# Fitting a minibinder to a DUF3990 domain-containing protein

How can a small helical protein cover a greasy patch while satisfying the lysines and polar groups around it? This site on a DUF3990 domain-containing protein from Fusobacterium poses that problem. All structures and binding effects here are predicted by computation, not measured in a laboratory.

Target: MVQLQGFHGTNKSSFEKIKKEGFYICKTGWFGSGVYFYKNNIEKALEWSKKKYKSNNCVIEINLKIENKFVFDVTNVNGEDARIFHRIRKELIEQMKKVGILAIVSKKNFDNIVFNYISKKLKKQVIIGNSFTYDEYDIPSRVPNGIEICIIDIKIIVLKDLKEVKK

Starting binder: DDDDDDDGNDGGDDERLEKLKKKLEKLMDMAKNNPDDVEIEYELAIVAIRIVRVKERMRRRRR

Each round alters the best binder so far, the parent sequence. Lys27, Thr28, Ser33 and residues numbered above 63 are the target's; the others named are the binder's.

## Round 1: glutamine in place of Glu39, aspartate in place of Glu41, glycine in place of Ala45

Q: On the binder's second helix, Glu39 salt-bridges target Lys27, Glu41 meets Val105 and Ser106, and Ala45 touches Met96. What happens?

A: The changes are predicted to be neutral and are dropped. The binder shifts: Gln39 hydrogen-bonds to Lys27, Gly45 grazes Ile113, and Asp41 salt-bridges Lys108, perhaps offsetting lost packing.

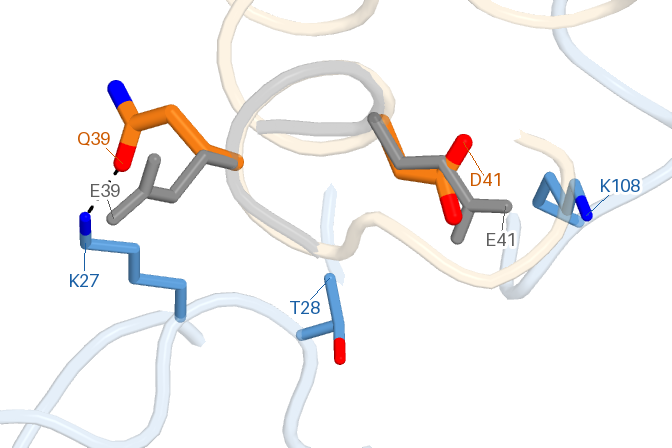
Aspartate 41 and glutamine 39 (orange), with the old side chains overlaid (gray), near target Lys27 and Lys108 (blue). Only one of the repeated predictions is pictured each time, with dashes for its possible hydrogen bonds; the description keeps to bonds found in a majority of the models.

## Round 2: tryptophan in place of Glu39 and Tyr42, tyrosine in place of Ile51

Q: Glu39 pairs with target Lys27, Tyr42 lies against Ile113, Asn116 and Tyr117, and Ile51 touches Val99. Do larger rings suit?

A: The variant scores below the parent sequence and finds no reliable placement, possibly through crowding.

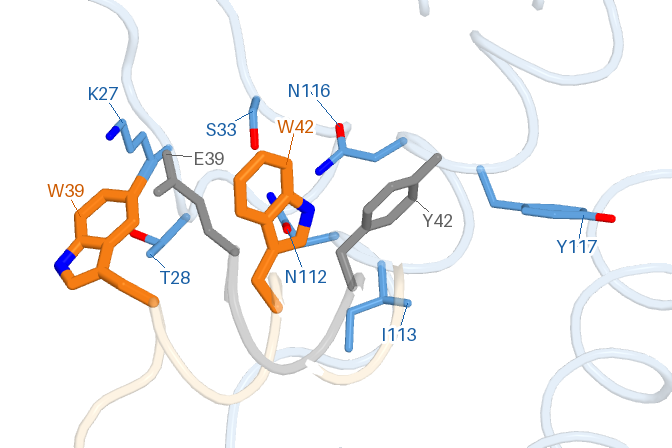
Tryptophans 39 and 42 with target Lys27, Ile113 and Tyr117.

## Round 3: leucine in place of Asp13, threonine in place of Glu39, asparagine in place of Ile49

Q: Asp13 has no steady partner, Glu39 pairs with target Lys27, and Ile49 contacts Leu92, Gln95 and Tyr117. What follows?

A: The set is computed to be unfavorable, with an uncertain pose. Threonine cannot keep the salt bridge, and asparagine may fit position 49 poorly.

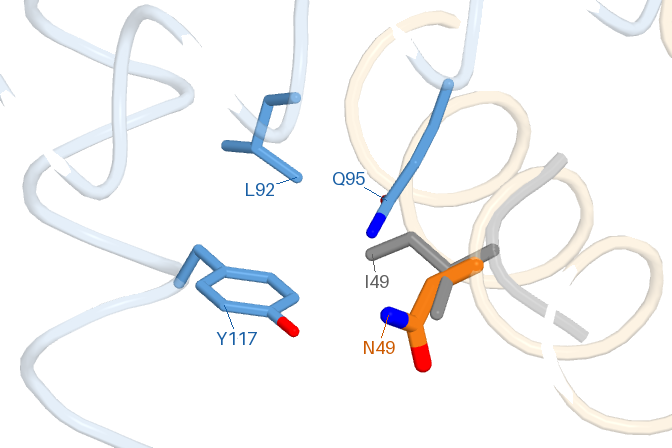
Asparagine 49 with target Leu92, Gln95 and Tyr117.

## Round 4: tyrosine in place of Glu41, isoleucine in place of Tyr42, aspartate in place of Glu56

Q: Glu41 hydrogen-bonds to the target's Ser106 backbone, Tyr42 covers Ile113, Asn116 and Tyr117, and Glu56 is unengaged. Can the ring move over?

A: The modelled interaction gets weaker and its geometry unclear. Losing the carboxylate at 41 or the ring at 42 could explain it.

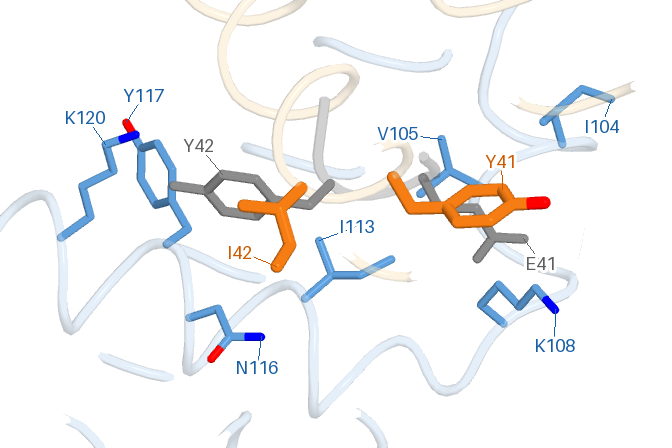
Tyrosine 41 and isoleucine 42 with target Val105, Ile113 and Tyr117.

## Round 5: methionine in place of Ala48, leucine in place of Ile49

Q: Ala48 faces target Met96 and Val99, while Ile49 meets Leu92, Gln95 and Tyr117. How do other hydrophobic shapes fare?

A: They are predicted to be deleterious. No dependable pose emerges, perhaps because methionine needs too much room.

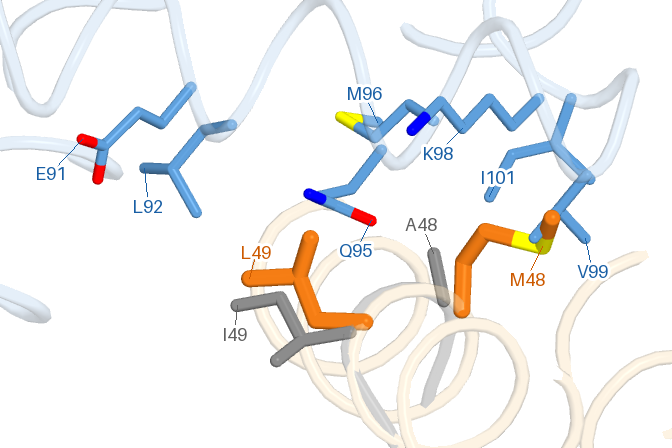
Methionine 48 and leucine 49, overlaid on the parent pose, with target Leu92, Met96 and Val99.

## Round 6: aspartate in place of Glu39, valine in place of Ala45 and Ile46

Q: These residues contact target Lys27, Met96 and Tyr117, respectively. What does resizing them do?

A: The variant scores above the parent sequence and replaces it. Asp39 keeps the salt bridge, Val46 loses contact, and Val45 reaches Leu92, Met96 and Ile113. Filling that hydrophobic hollow plausibly helps, though no change is isolated.

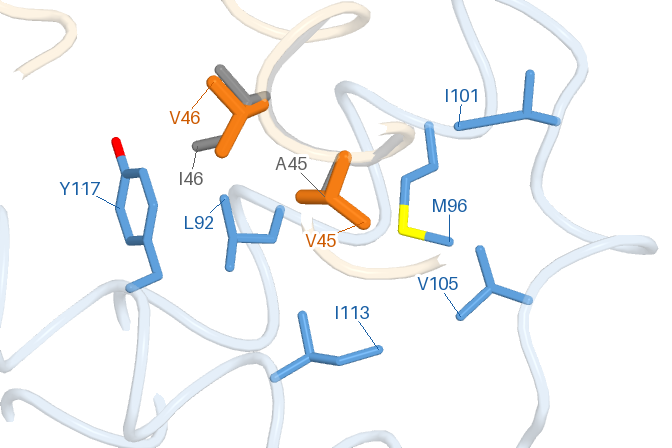
Valines 45 and 46 with target Leu92, Met96, Ile113 and Tyr117.

## Round 7: alanine in place of Val38 and Ile51, glycine in place of Arg53

Q: Val38 sits among target Lys27, Thr28, Asn109 and Asn112, Ile51 touches Val99, and Arg53 lies near like-charged Lys121. What does trimming bring?

A: The modelled interaction gets much weaker, without a settled pose. Lost packing and a floppier helix may outweigh any relief from repulsion.

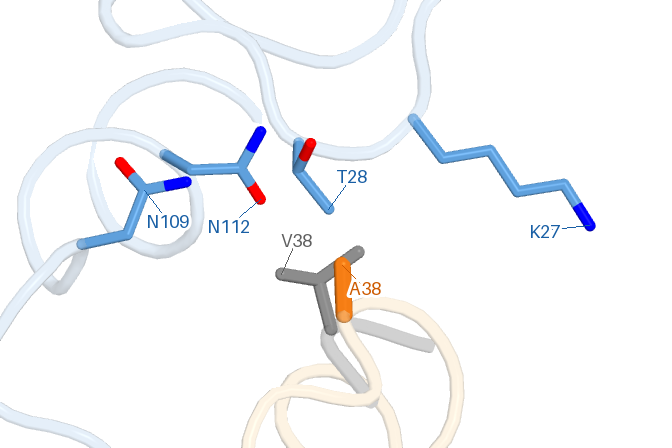
Alanine 38 with target Lys27, Thr28, Asn109 and Asn112.

## Round 8: lysine in place of Met28 and Arg53

Q: Met28, on the first helix, rests against target Ile101 and Ile104, and Arg53 neighbors Lys121. How do lysines compare?

A: The pair is computed to be favorable and is kept. Lys28 retains both contacts, presumably through its hydrocarbon stem. Lys53 has no steady partner, and binder Glu56 gains a salt bridge to Lys98, suggesting better electrostatics.

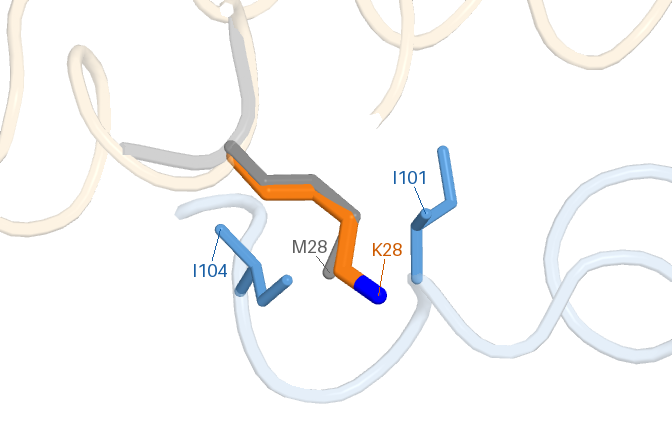
Lysine 28 with target Ile101 and Ile104.

## Round 9: glutamate in place of Asp6, asparagine in place of Ala31

Q: Loop residue Asp6 is unengaged, and Ala31 grazes target Ile104. Does either matter?

A: The variant scores about level, so the parent sequence stays. Both positions remain peripheral, which probably explains it.

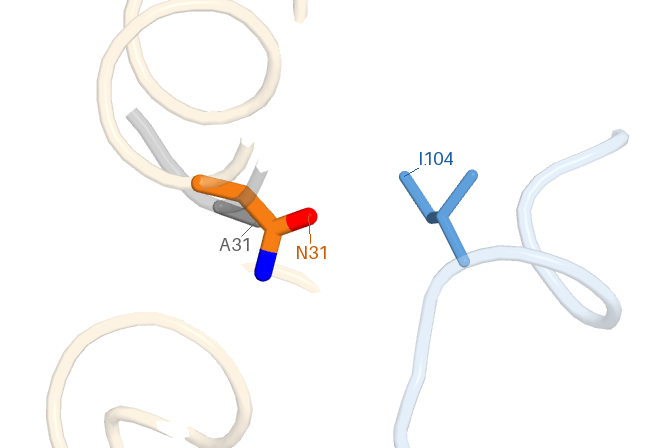
Asparagine 31 with target Ile104.

## Round 10: alanine in place of Lys32, glutamine in place of Ala48

Q: Lys32 lacks a steady contact, while Ala48 now touches target Val99 and Ile101. What is the effect?

A: The pair is predicted to be strongly deleterious, leaving placement uncertain. Glutamine probably overfills a close hydrophobic contact.

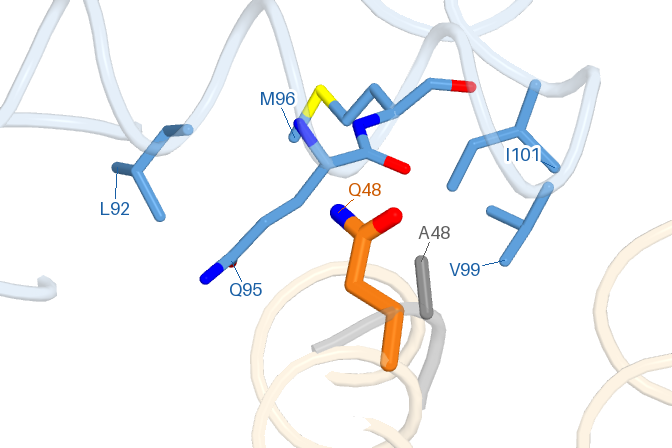
Glutamine 48 with target Met96, Val99 and Ile101.

## Round 11: glutamine in place of Leu24, methionine in place of Val45, alanine in place of Val52

Q: Leu24 touches target Val99, Val45 occupies the Met96 hollow, and Val52 meets Gln95 and Lys98. How does this combination fare?

A: It scores far below the parent sequence, with no trustworthy pose. Methionine may overfill the hollow while the other changes sacrifice hydrophobic packing.

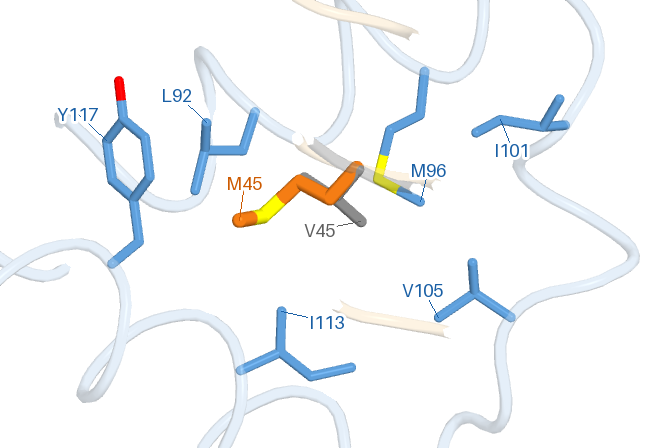
Methionine 45 with target Leu92, Met96 and Ile113.

## Round 12: tryptophan in place of Glu41, isoleucine in place of Val45

Q: Glu41 hydrogen-bonds to target Ser106, and Val45 contacts Leu92, Met96 and Ile113. What does added bulk do?

A: The modelled interaction gets weaker. Trp41 lies against Ile104, Val105 and Lys108 without that hydrogen bond, and Ile45 trades Leu92 and Ile113 for Tyr117. The new contacts apparently cannot repay those lost.

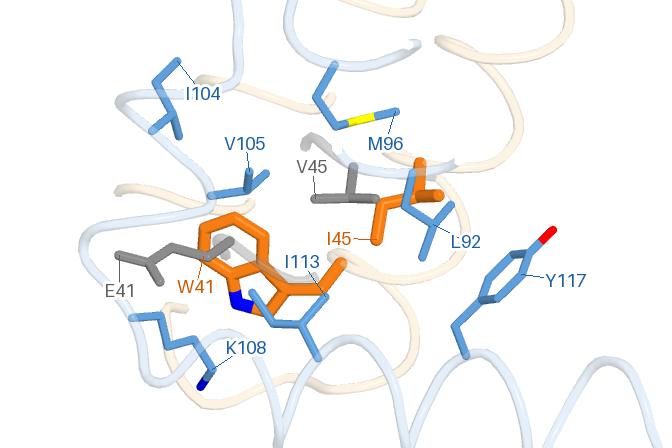
Tryptophan 41 and isoleucine 45 with target Met96, Val105 and Tyr117.

## Round 13: leucine in place of Asp36 and Ala48

Q: Loop residue Asp36 salt-bridges target Lys108 and hydrogen-bonds to Ser106 and Asn109, while Ala48 faces Val99 and Ile101. Do leucines suit?

A: They are computed to be highly unfavorable, and the pose is unresolved. Bulk at either position may obstruct close approach.

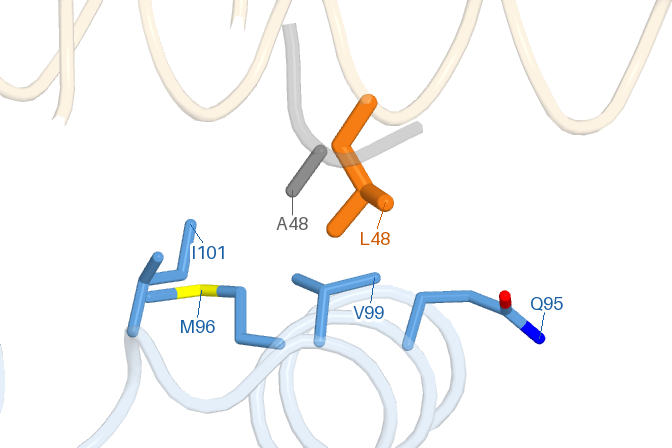
Leucine 48 with target Met96, Val99 and Ile101.

## Round 14: tyrosine in place of Asp36, glutamate in place of Leu44, leucine in place of Val52

Q: Asp36 engages target Ser106, Lys108 and Asn109, Leu44 covers Ile101 and Ile104, and Val52 meets Gln95 and Lys98. What results?

A: The design scores far below the parent sequence and cannot be placed reliably. Burying a charge against isoleucines is one plausible cost, and crowding the loop another.

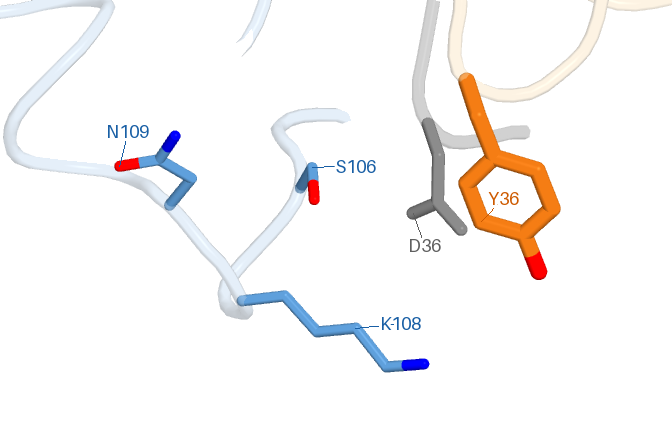
Tyrosine 36 with target Ser106, Lys108 and Asn109.

## Round 15: asparagine in place of Leu24, phenylalanine in place of Tyr42

Q: Leu24 touches target Val99, and Tyr42 spans Ile113, Asn116, Tyr117 and Lys120. How does the interface respond?

A: The modelled interaction gets much weaker. Phe42 keeps the same partners, Asn24 only brushes Val99 and Ile101, Val38 loses Asn109, and Val45 loses Leu92. These modest differences do not fully explain the drop.

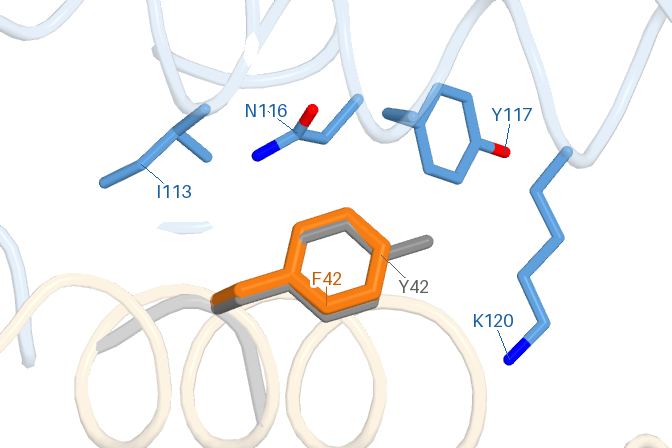
Phenylalanine 42 with target Ile113, Asn116, Tyr117 and Lys120.

## Round 16: isoleucine in place of Asp5, glycine in place of Asp36, histidine in place of Ile49

Q: Asp5 is unengaged, Asp36 bonds to target Ser106, Lys108 and Asn109, and Ile49 contacts Leu92, Gln95 and Tyr117. What happens?

A: The set is predicted to be beneficial and is carried forward. His49 hydrogen-bonds to Gln95 and Tyr117, and Ile5 stays unengaged. Gly36 keeps only the backbone bond to Asn109, while Glu41 gains hydrogen bonds to Ser106 and Asn109. These polar contacts may outweigh the salt bridges lost from positions 36 and 56.

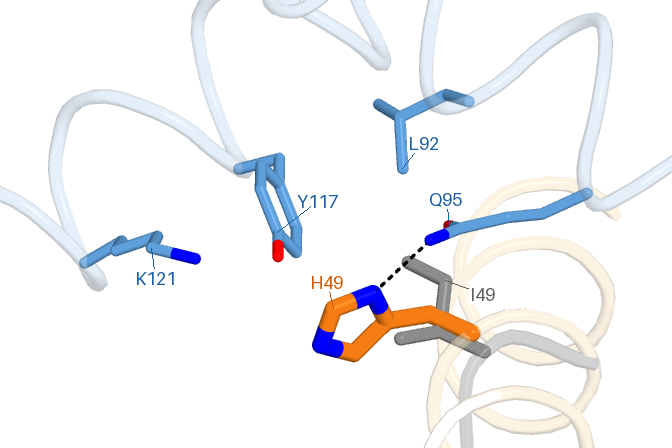
Histidine 49 with target Leu92, Gln95 and Tyr117.

## Round 17: tyrosine in place of Gly8, glutamate in place of Gly12 and Asp14

Q: None of these N-terminal residues steadily touches the target. Does changing them register?

A: The effect is predicted to be neutral, probably because all remain off the interface. The parent sequence stays.

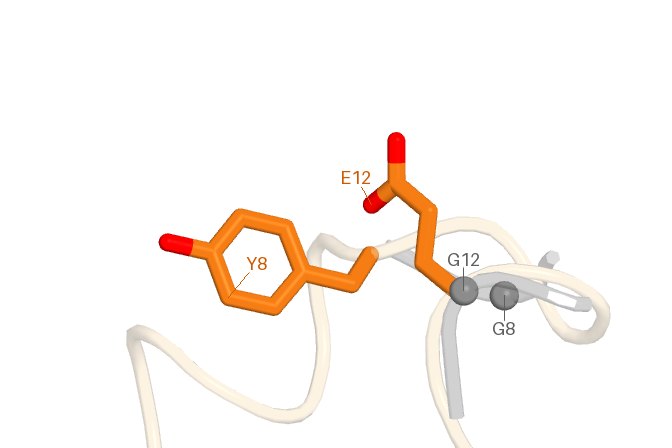
Tyrosine 8 and glutamate 12, with the old binder overlaid and no target residue nearby.

## What this target wants

The best design combines rounds 6, 8 and 16, scores far above the start, and has a confidently predicted interface.

Final binder: DDDDIDDGNDGGDDERLEKLKKKLEKLKDMAKNNPGDVDIEYELVVVAHRIVKVKERMRRRRR

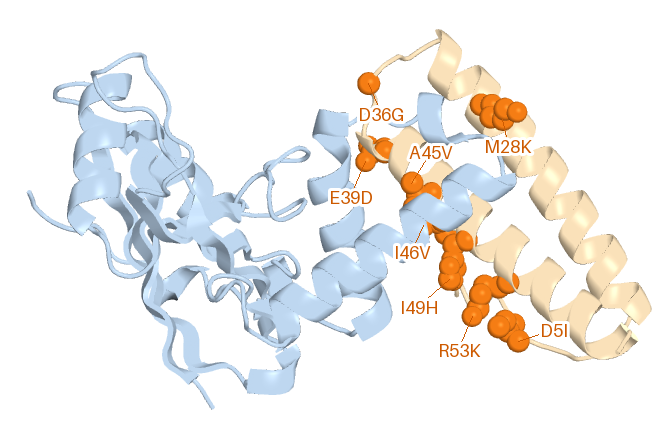
The final complex, with the target pale blue, the binder pale orange and changed side chains as orange spheres.

The predictions favor a second helix with closely sized hydrophobic residues: valine at 45 against target Leu92, Met96, Val105 and Ile113, and small alanine at 48. Binder Leu24, Leu44, Ile51 and Lys28 cover the target's Val99, Ile101 and Ile104, while Val38, Tyr42 and Val52 extend the packing.

Around that core, they favor matched polar groups: an acid at 39 for target Lys27, glutamate at 41 for Ser106 and Asn109, and histidine at 49 for Gln95 and Tyr117. Glycine suffices at 36.

They disfavor bulk at 36 and 48, side chains larger than valine at 45, aromatics at 41, replacing Tyr42, and polar residues at 24 or 44. Because every round combines changes, each single-position preference remains an inference.